# Mutating a minibinder against bacterial archease

The target was a bacterial archease, and the sequence used may represent one domain of it. Its binding site spanned helix, strand and loop residues, mixing charged side chains with aromatic and aliphatic ones.

Target sequence: MAGQKRSARGSLVNFRFLEHTADMGLEVTGATLEDLFLHAAEGLRKMILGEIPAGSPDREERITLAGEDVEELLVTWLNELLFLFETRRFVPLTFGIKRIGREELTALVGGTTFAEGRFRVLREVKAVTYHLLTVEKKNRGWRARLYVDL

Starting minibinder, 71 residues: MSRRSSRRDREGGRWRVRVYVYELRDGEYELVGIIRDRYRTEEDAERFAAEVKASLGPNYRIRYYVYIKER

Structure prediction before any mutation:
Amino acid sequence: MAGQKRSARGSLVNFRFLEHTADMGLEVTGATLEDLFLHAAEGLRKMILGEIPAGSPDREERITLAGEDVEELLVTWLNELLFLFETRRFVPLTFGIKRIGREELTALVGGTTFAEGRFRVLREVKAVTYHLLTVEKKNRGWRARLYVDL
Amino acid sequence: MSRRSSRRDREGGRWRVRVYVYELRDGEYELVGIIRDRYRTEEDAERFAAEVKASLGPNYRIRYYVYIKER
Repeated sequence: MAGQKRSARGSLVNFRFLEHTADMGLEVTGATLEDLFLHAAEGLRKMILGEIPAGSPDREERITLAGEDVEELLVTWLNELLFLFETRRFVPLTFGIKRIGREELTALVGGTTFAEGRFRVLREVKAVTYHLLTVEKKNRGWRARLYVDL
Repeated sequence: MSRRSSRRDREGGRWRVRVYVYELRDGEYELVGIIRDRYRTEEDAERFAAEVKASLGPNYRIRYYVYIKER
């Protein structure tokens, strides 16, 4: 399918990091568009925070978005999560995507407040960009590649 | 932008601009819209984003992107 090299375990991962020089990126797959967006959000979270402790959400953020196409919708989704992290110290824990199409998304995201003793910022992500952005429908699902500014 | 350019030259407008507009509401910024356009040159797309930024009042901030869509 993608012709990508895989470990001997043949892992089918929901996302993986792409690393080139000063830029960092994310490759994401999902069986559905909903899965693609969920896995992309998880990938961005891991890029920023690494492994996070288990915990139940004590906050909720409603995200309602529209986009001209799926590429814009994906970038907008991830940048909204990044914006909530930056401005409200919101660490997403659960991603309840209620409705999604190529041009719209509604989600209830459960989370908690960032706390220095509980979480650690591994990477300061400034923005999710449109640089080399691709979102492709494949026979067995979706694949996206995106890059961030650090 | 006070005057909207017609999309008459869509074949030549490969440079996309997306301006994310945030409004300060109750002490928090919220995304309230995305302004979209296309231009023949990167320079014109950048100029559009600058004009949008200049037209907004103090309760707004923007983030913007200028790019060509990958195939």

Nothing here was measured: every structure and outcome is a prediction.

The starting binder faced the target with three strands and a C-terminal loop. Each design was made from the current lead, initially this starting sequence, and compared with it.

## Tyr29Phe

Tyr29Phe was superior by the score and became the current lead. In the binder's second strand, Tyr29 had rested against target Phe83 and made a backbone hydrogen bond to target Arg88. Phenylalanine kept both interactions, so the contacts did not explain the gain. Possibly a ring without the polar hydroxyl was easier to bury beside Phe83.

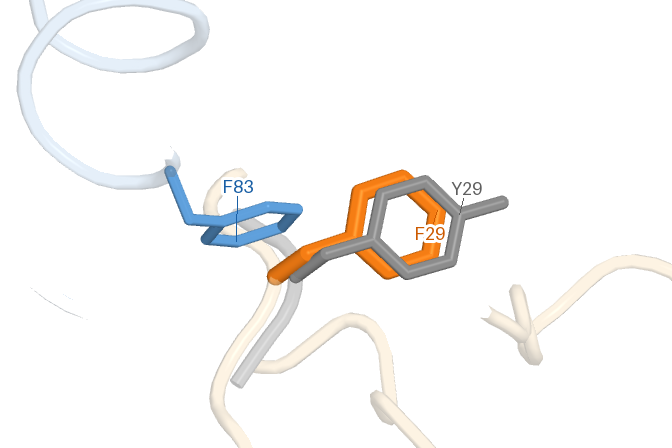
Tyr29Phe beside target Phe83, with the old side chain in gray, the new one in orange and the target in blue. Each close-up shows one of several predicted models, with close polar atoms joined by dashes; a bond that most other predictions lack is treated as absent in the text.

## Glu30Arg

With Glu30Arg the score was about the same, and the current lead stayed. Glu30, in the second strand, had only grazed target Arg88. Arginine brought a like charge near that residue at no evident cost, perhaps because long, flexible side chains can turn toward solvent.

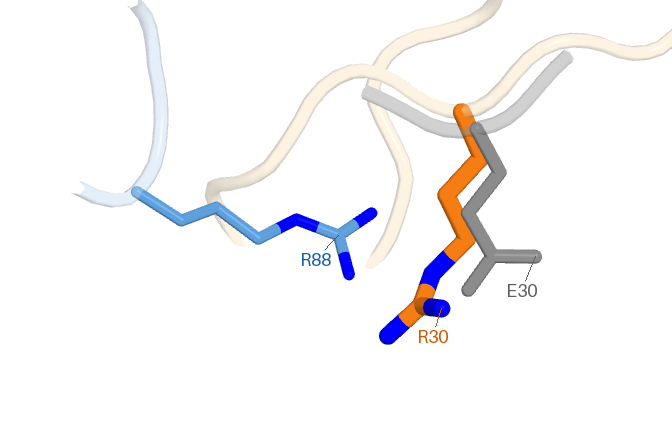
Glu30Arg and target Arg88.

## Arg61Val

The Arg61Val design was inferior by the score and was dropped. Arg61, in the third strand, had made glancing contact with target Phe83, whereas valine found no lasting partner. So small a contact hardly explained the loss, although the positive charge may have helped at a distance near the target's acidic residues.

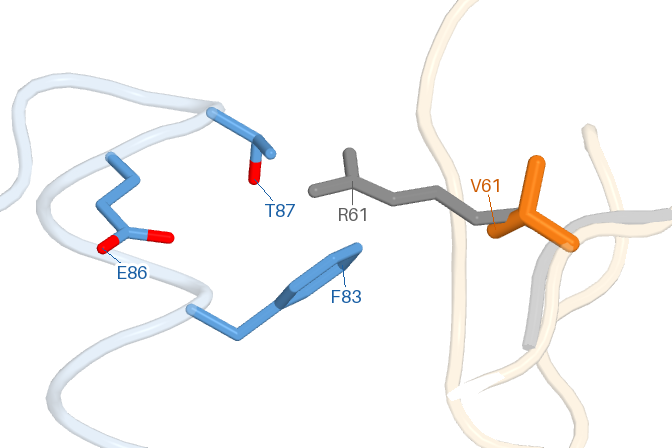
Arg61Val with target Phe83, Glu86 and Thr87.

## Arg61Leu + Glu70Pro

Together, Arg61Leu + Glu70Pro proved inferior by the score, and neither was kept. Leu61 packed against target Phe83, which arginine had only brushed. In the binder's C-terminal loop, Pro70 lay against target Leu133, whereas glutamate had lain against Leu132.

Elsewhere, binder Tyr22 gained a hydrogen bond to target Glu80, and binder Arg63 settled onto Phe83. Added contacts therefore did not guarantee improvement. Losing the arginine or stiffening the loop could have outweighed them, but this design could not separate the two.

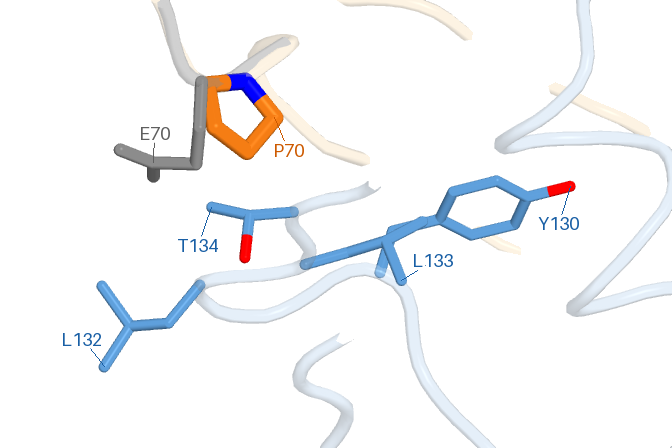
Glu70Pro with target Tyr130, Leu132, Leu133 and Thr134.

## Ile34Gln

Ile34Gln was far inferior by the score and was discarded. Ile34, in the second strand, had lightly touched target Ala66, Glu72 and Thr76, and the mutant could not be placed on the target with confidence. Those light contacts seemed too little to account for the drop. Isoleucine is hydrophobic and branched at its beta carbon, which suits a strand, so it may have supported the binder's own sheet.

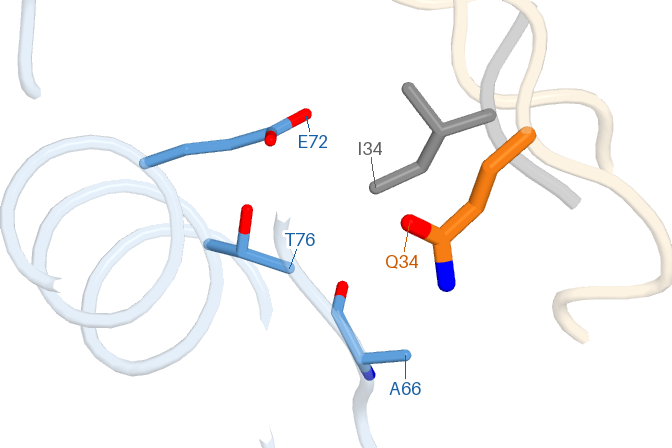
Ile34Gln, overlaid on the earlier pose, with target Ala66, Glu72 and Thr76.

## Arg61Leu + Arg71Phe

By the score, Arg61Leu + Arg71Phe was inferior to the current lead, which stood. Binder Leu61 and Arg63 again packed against target Phe83. At the binder's last position, where arginine had no stable contact, phenylalanine reached target Glu71 and Leu133, while neighboring binder Glu70 lost its contact with target Leu132.

Either mutation could have been responsible. Still, all three designs lacking Arg61 had lost ground, which suggested that it contributed more than its contacts showed.

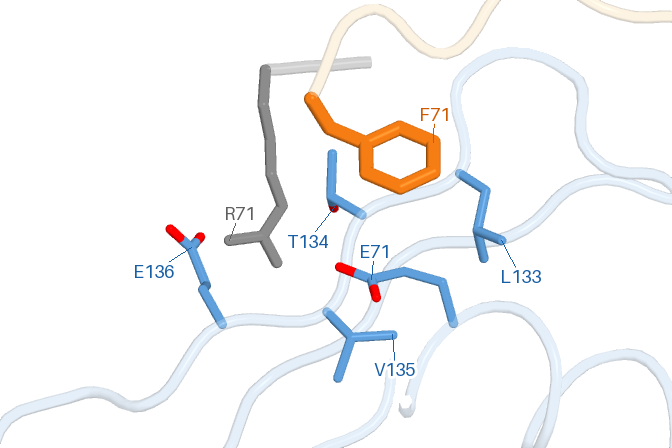
Arg71Phe with target Glu71, Leu133, Thr134, Val135 and Glu136.

## Phe29Ile + Arg36Gln

Phe29Ile + Arg36Gln came out far inferior by the score and was set aside. Both positions lay in the second strand. Phe29 had contacted target Phe83 and Arg88, while Arg36 had stretched along target Glu68 and Glu72, forming a salt bridge with the latter. No reliable bound arrangement emerged for the mutant. It had lost both an aromatic ring and a complementary charge, and either might have mattered.

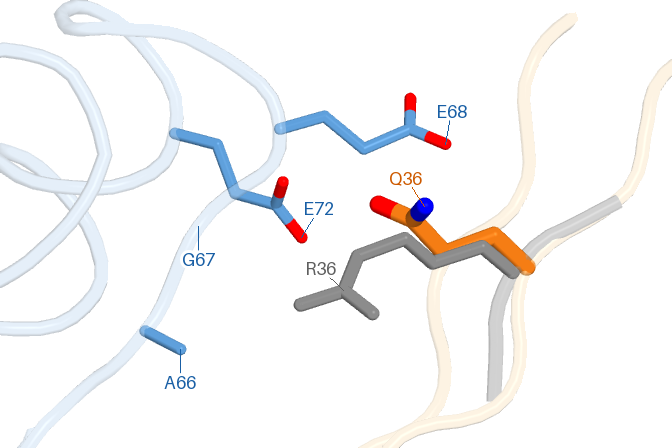
Arg36Gln, superimposed on the earlier pose, with target Ala66, Gly67, Glu68 and Glu72.

## Tyr22Pro

The score for Tyr22Pro was far inferior, so tyrosine stayed. In the first strand, Tyr22 had packed against target Phe83; with proline, the binder's placement became uncertain. Proline lacks the backbone NH used to pair strands and restricts backbone angles, so it probably disturbed the sheet as well as removing the aromatic contact.

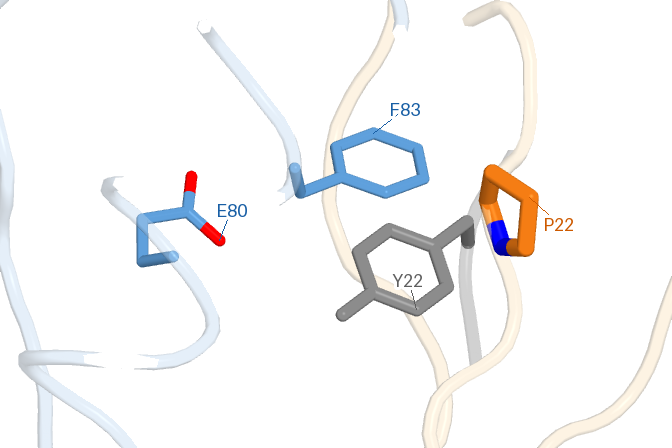
Tyr22Pro, laid over the earlier pose, with target Glu80 and Phe83.

## Arg18Tyr + Arg36Gln

Arg18Tyr + Arg36Gln gave a design far inferior by the score, and it was not retained. Arg18, in the first strand, had formed salt bridges with target Glu68 and Glu72, the same pair that binder Arg36 contacted. Without the two arginines, the prediction found no convincing complex. Neutral side chains presumably complemented this acidic patch poorly, although neither mutation was tested alone.

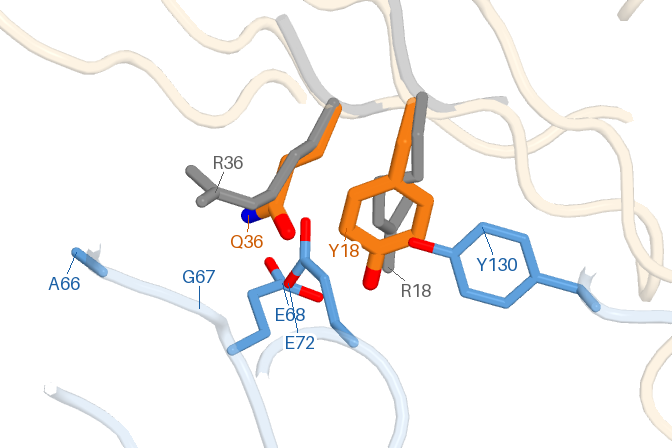
Arg18Tyr + Arg36Gln, overlaid on the earlier pose, with target Ala66, Gly67, Glu68, Glu72 and Tyr130.

## Glu46Asp + Tyr65Gln

Glu46Asp + Tyr65Gln was superior by the score, and both mutations joined Tyr29Phe in the current lead. Position 46, in a binder helix, had no persistent target contact before or after. In the third strand, Tyr65 had hydrogen-bonded to target Asn79 and packed against Thr129 and Tyr130. Gln65 stayed against Tyr130 but bonded to the backbone of target Val128. Binder Arg63 also gained packing against target Phe83.

Glutamine's slim, flexible side chain ends in an amide, which pairs well with exposed backbone. That made position 65 the likelier source of the gain, but an effect of Asp46 on the binder's fold could not be excluded.

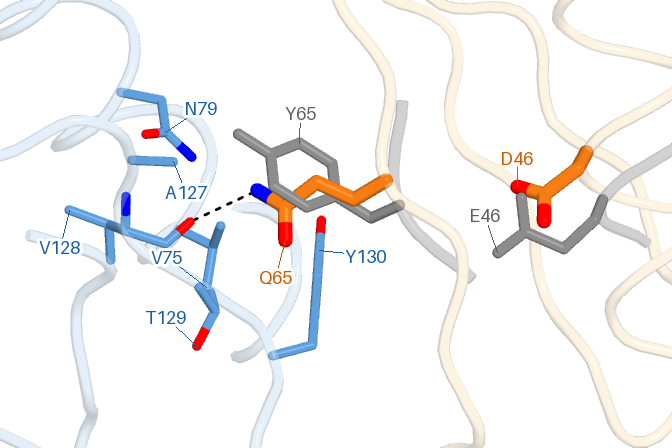
Glu46Asp + Tyr65Gln with target Val75, Asn79, Ala127, Val128, Thr129 and Tyr130.

## Arg63Glu

Arg63Glu was far inferior by the score and went no further. In the current lead, third-strand Arg63 lay against target Phe83 and formed a salt bridge with target Glu86. Arginine can do both because its charged tip sits on a hydrocarbon stem. The glutamate mutant had no dependable pose, plausibly because a shorter, negative side chain would pack less well and repel Glu86.

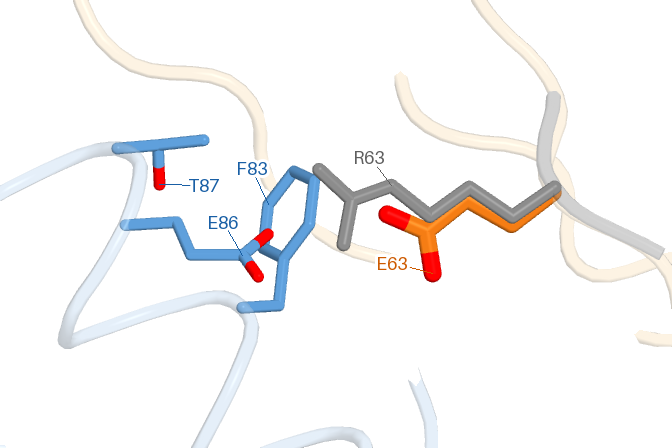
Arg63Glu, superimposed on the earlier pose, with target Phe83, Glu86 and Thr87.

## Arg63Pro

At the same position, Arg63Pro was also far inferior by the score, and arginine remained. Proline held no steady contact with the target, giving up both Phe83 and Glu86. Binder Arg61 moved against Phe83 and binder Tyr22 bonded to target Glu80, but these did not compensate. The two replacements together suggested that arginine's combination of reach and positive charge mattered here; proline may also have strained the strand.

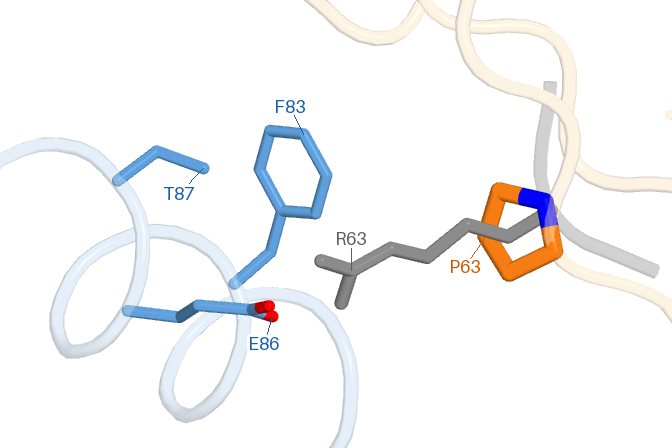
Arg63Pro with target Phe83, Glu86 and Thr87.

## Glu70Gln

The Glu70Gln design was superior by the score and took over as the current lead. In the C-terminal loop, glutamine preserved glutamate's packing against target Leu132 and added contact with target Thr134. The two side chains are nearly the same size, so removing the negative charge may have let the loop sit more comfortably at this largely acidic site.

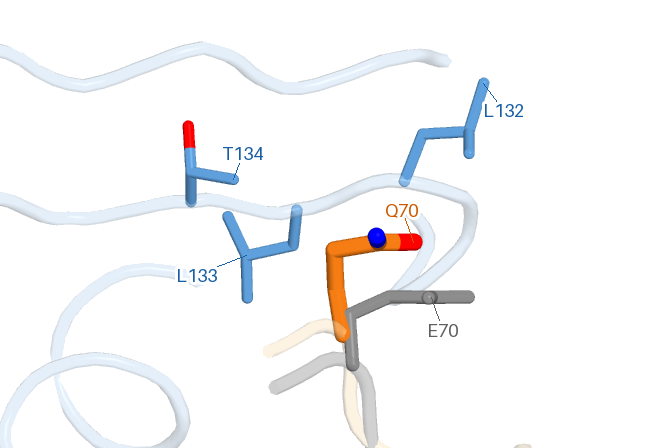
Glu70Gln with target Leu132, Leu133 and Thr134.

## Gln65Tyr + Lys69Asn

Combining Gln65Tyr + Lys69Asn left the design far inferior by the score, and the current lead was unchanged. Gln65 had by now been hydrogen-bonding to the backbone of target Val128 and Tyr130 and packing against Thr129 and Tyr130. The restored tyrosine touched Tyr130 but bonded to target Asn79 instead. In the binder's loop, Lys69 had formed a salt bridge with target Asp69, while asparagine found no stable partner. Both losses probably counted, though their shares were unknown.

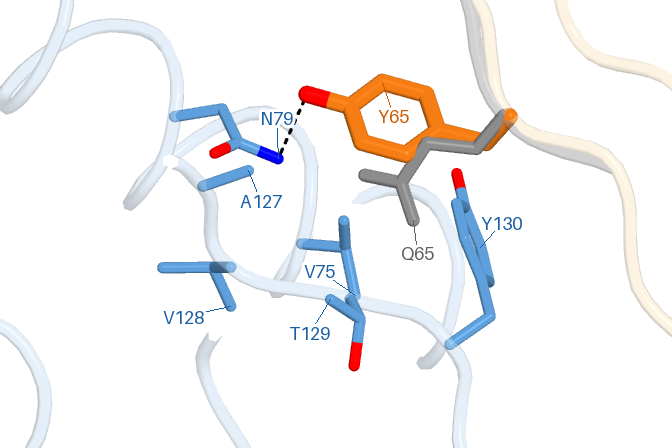
Gln65Tyr with target Val75, Asn79, Ala127, Val128, Thr129 and Tyr130.

## Glu30Lys

Glu30Lys was roughly level with the current lead by the score and was not adopted. Like glutamate, lysine merely skimmed target Arg88. Taken with Glu30Arg, this implied that charge mattered little at this peripheral second-strand position.

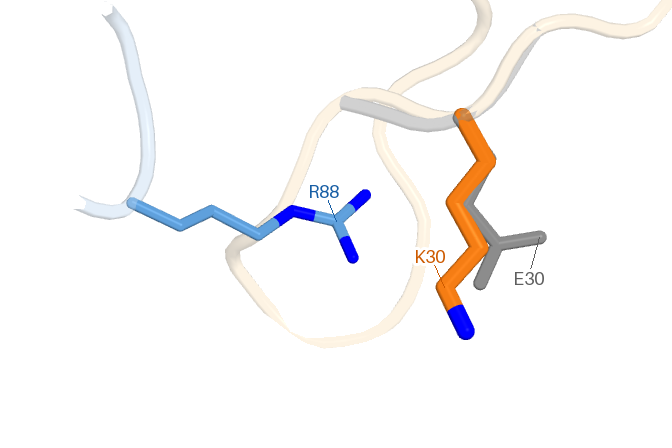
Glu30Lys and target Arg88.

## Arg36Glu

By the score, Arg36Glu was far inferior, and it was rejected. Binder Arg36 had packed along target Glu68 and Glu72 and paired with the charge of Glu72; the mutant could not be confidently positioned. Placing another carboxylate beside those two probably turned attraction into repulsion. This single mutation showed that position 36 was sensitive in its own right, which the pairs containing Arg36Gln had only suggested.

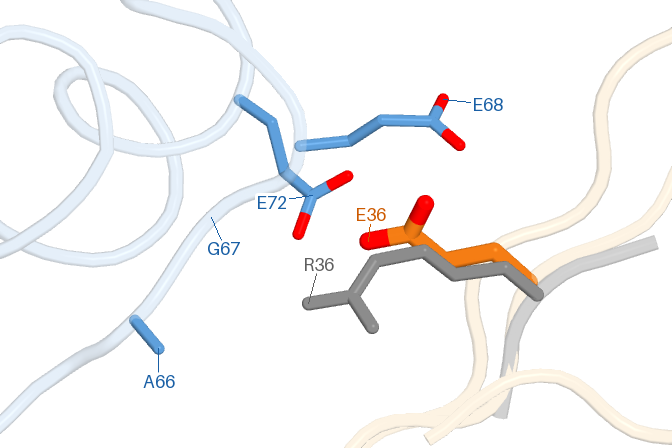
Arg36Glu, laid over the earlier pose, with target Ala66, Gly67, Glu68 and Glu72.

## The final design

The best design carried Tyr29Phe + Glu46Asp + Tyr65Gln + Glu70Gln. It was far superior to the start by the score, and its interface was predicted with confidence.

Final sequence: MSRRSSRRDREGGRWRVRVYVYELRDGEFELVGIIRDRYRTEEDADRFAAEVKASLGPNYRIRYQVYIKQR

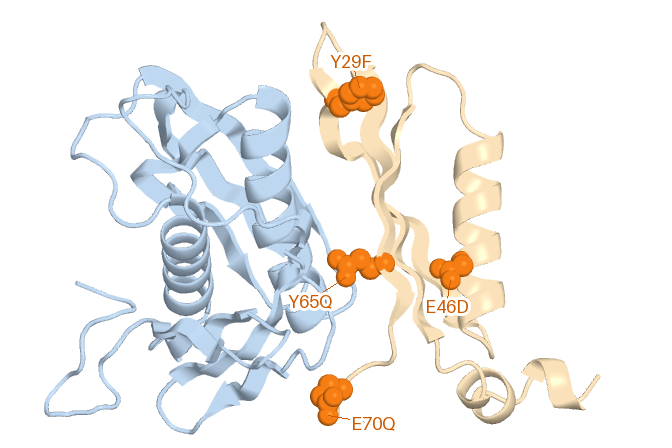
The whole final complex, with the target in pale blue, the binder in pale orange and side chains that differ from the start as orange spheres.

## What this target wants from a binder

The predictions favored positive side chains opposite the target's acidic residues. Binder Arg18 and Arg36 met the Glu68 and Glu72 patch, binder Arg16 and Lys69 met Asp69, and binder Arg63 met Glu86. Single mutations supported arginine at positions 36 and 63, whereas Arg18 and Lys69 were changed only in pairs and Arg16 was never varied.

Around target Phe83, the preferred model placed aromatic rings at binder positions 22 and 29, with phenylalanine favored over tyrosine at 29. Along the target stretch from Val128 to Thr134, the predictions favored neutral amides: binder Gln70 and, less certainly, Gln65. Binder Tyr20 and Tyr67 also contacted target Tyr130, and binder Glu28 paired with target Arg88, though none of these was mutated.

The predictions argued against acidic residues at binder positions 36 and 63, proline at strand positions 22 and 63, and the tested replacements of Ile34 and Arg61. Light contact was a poor guide to which positions could change: Glu30 tolerated charge reversal, but Ile34 and Arg61 were best left as they were.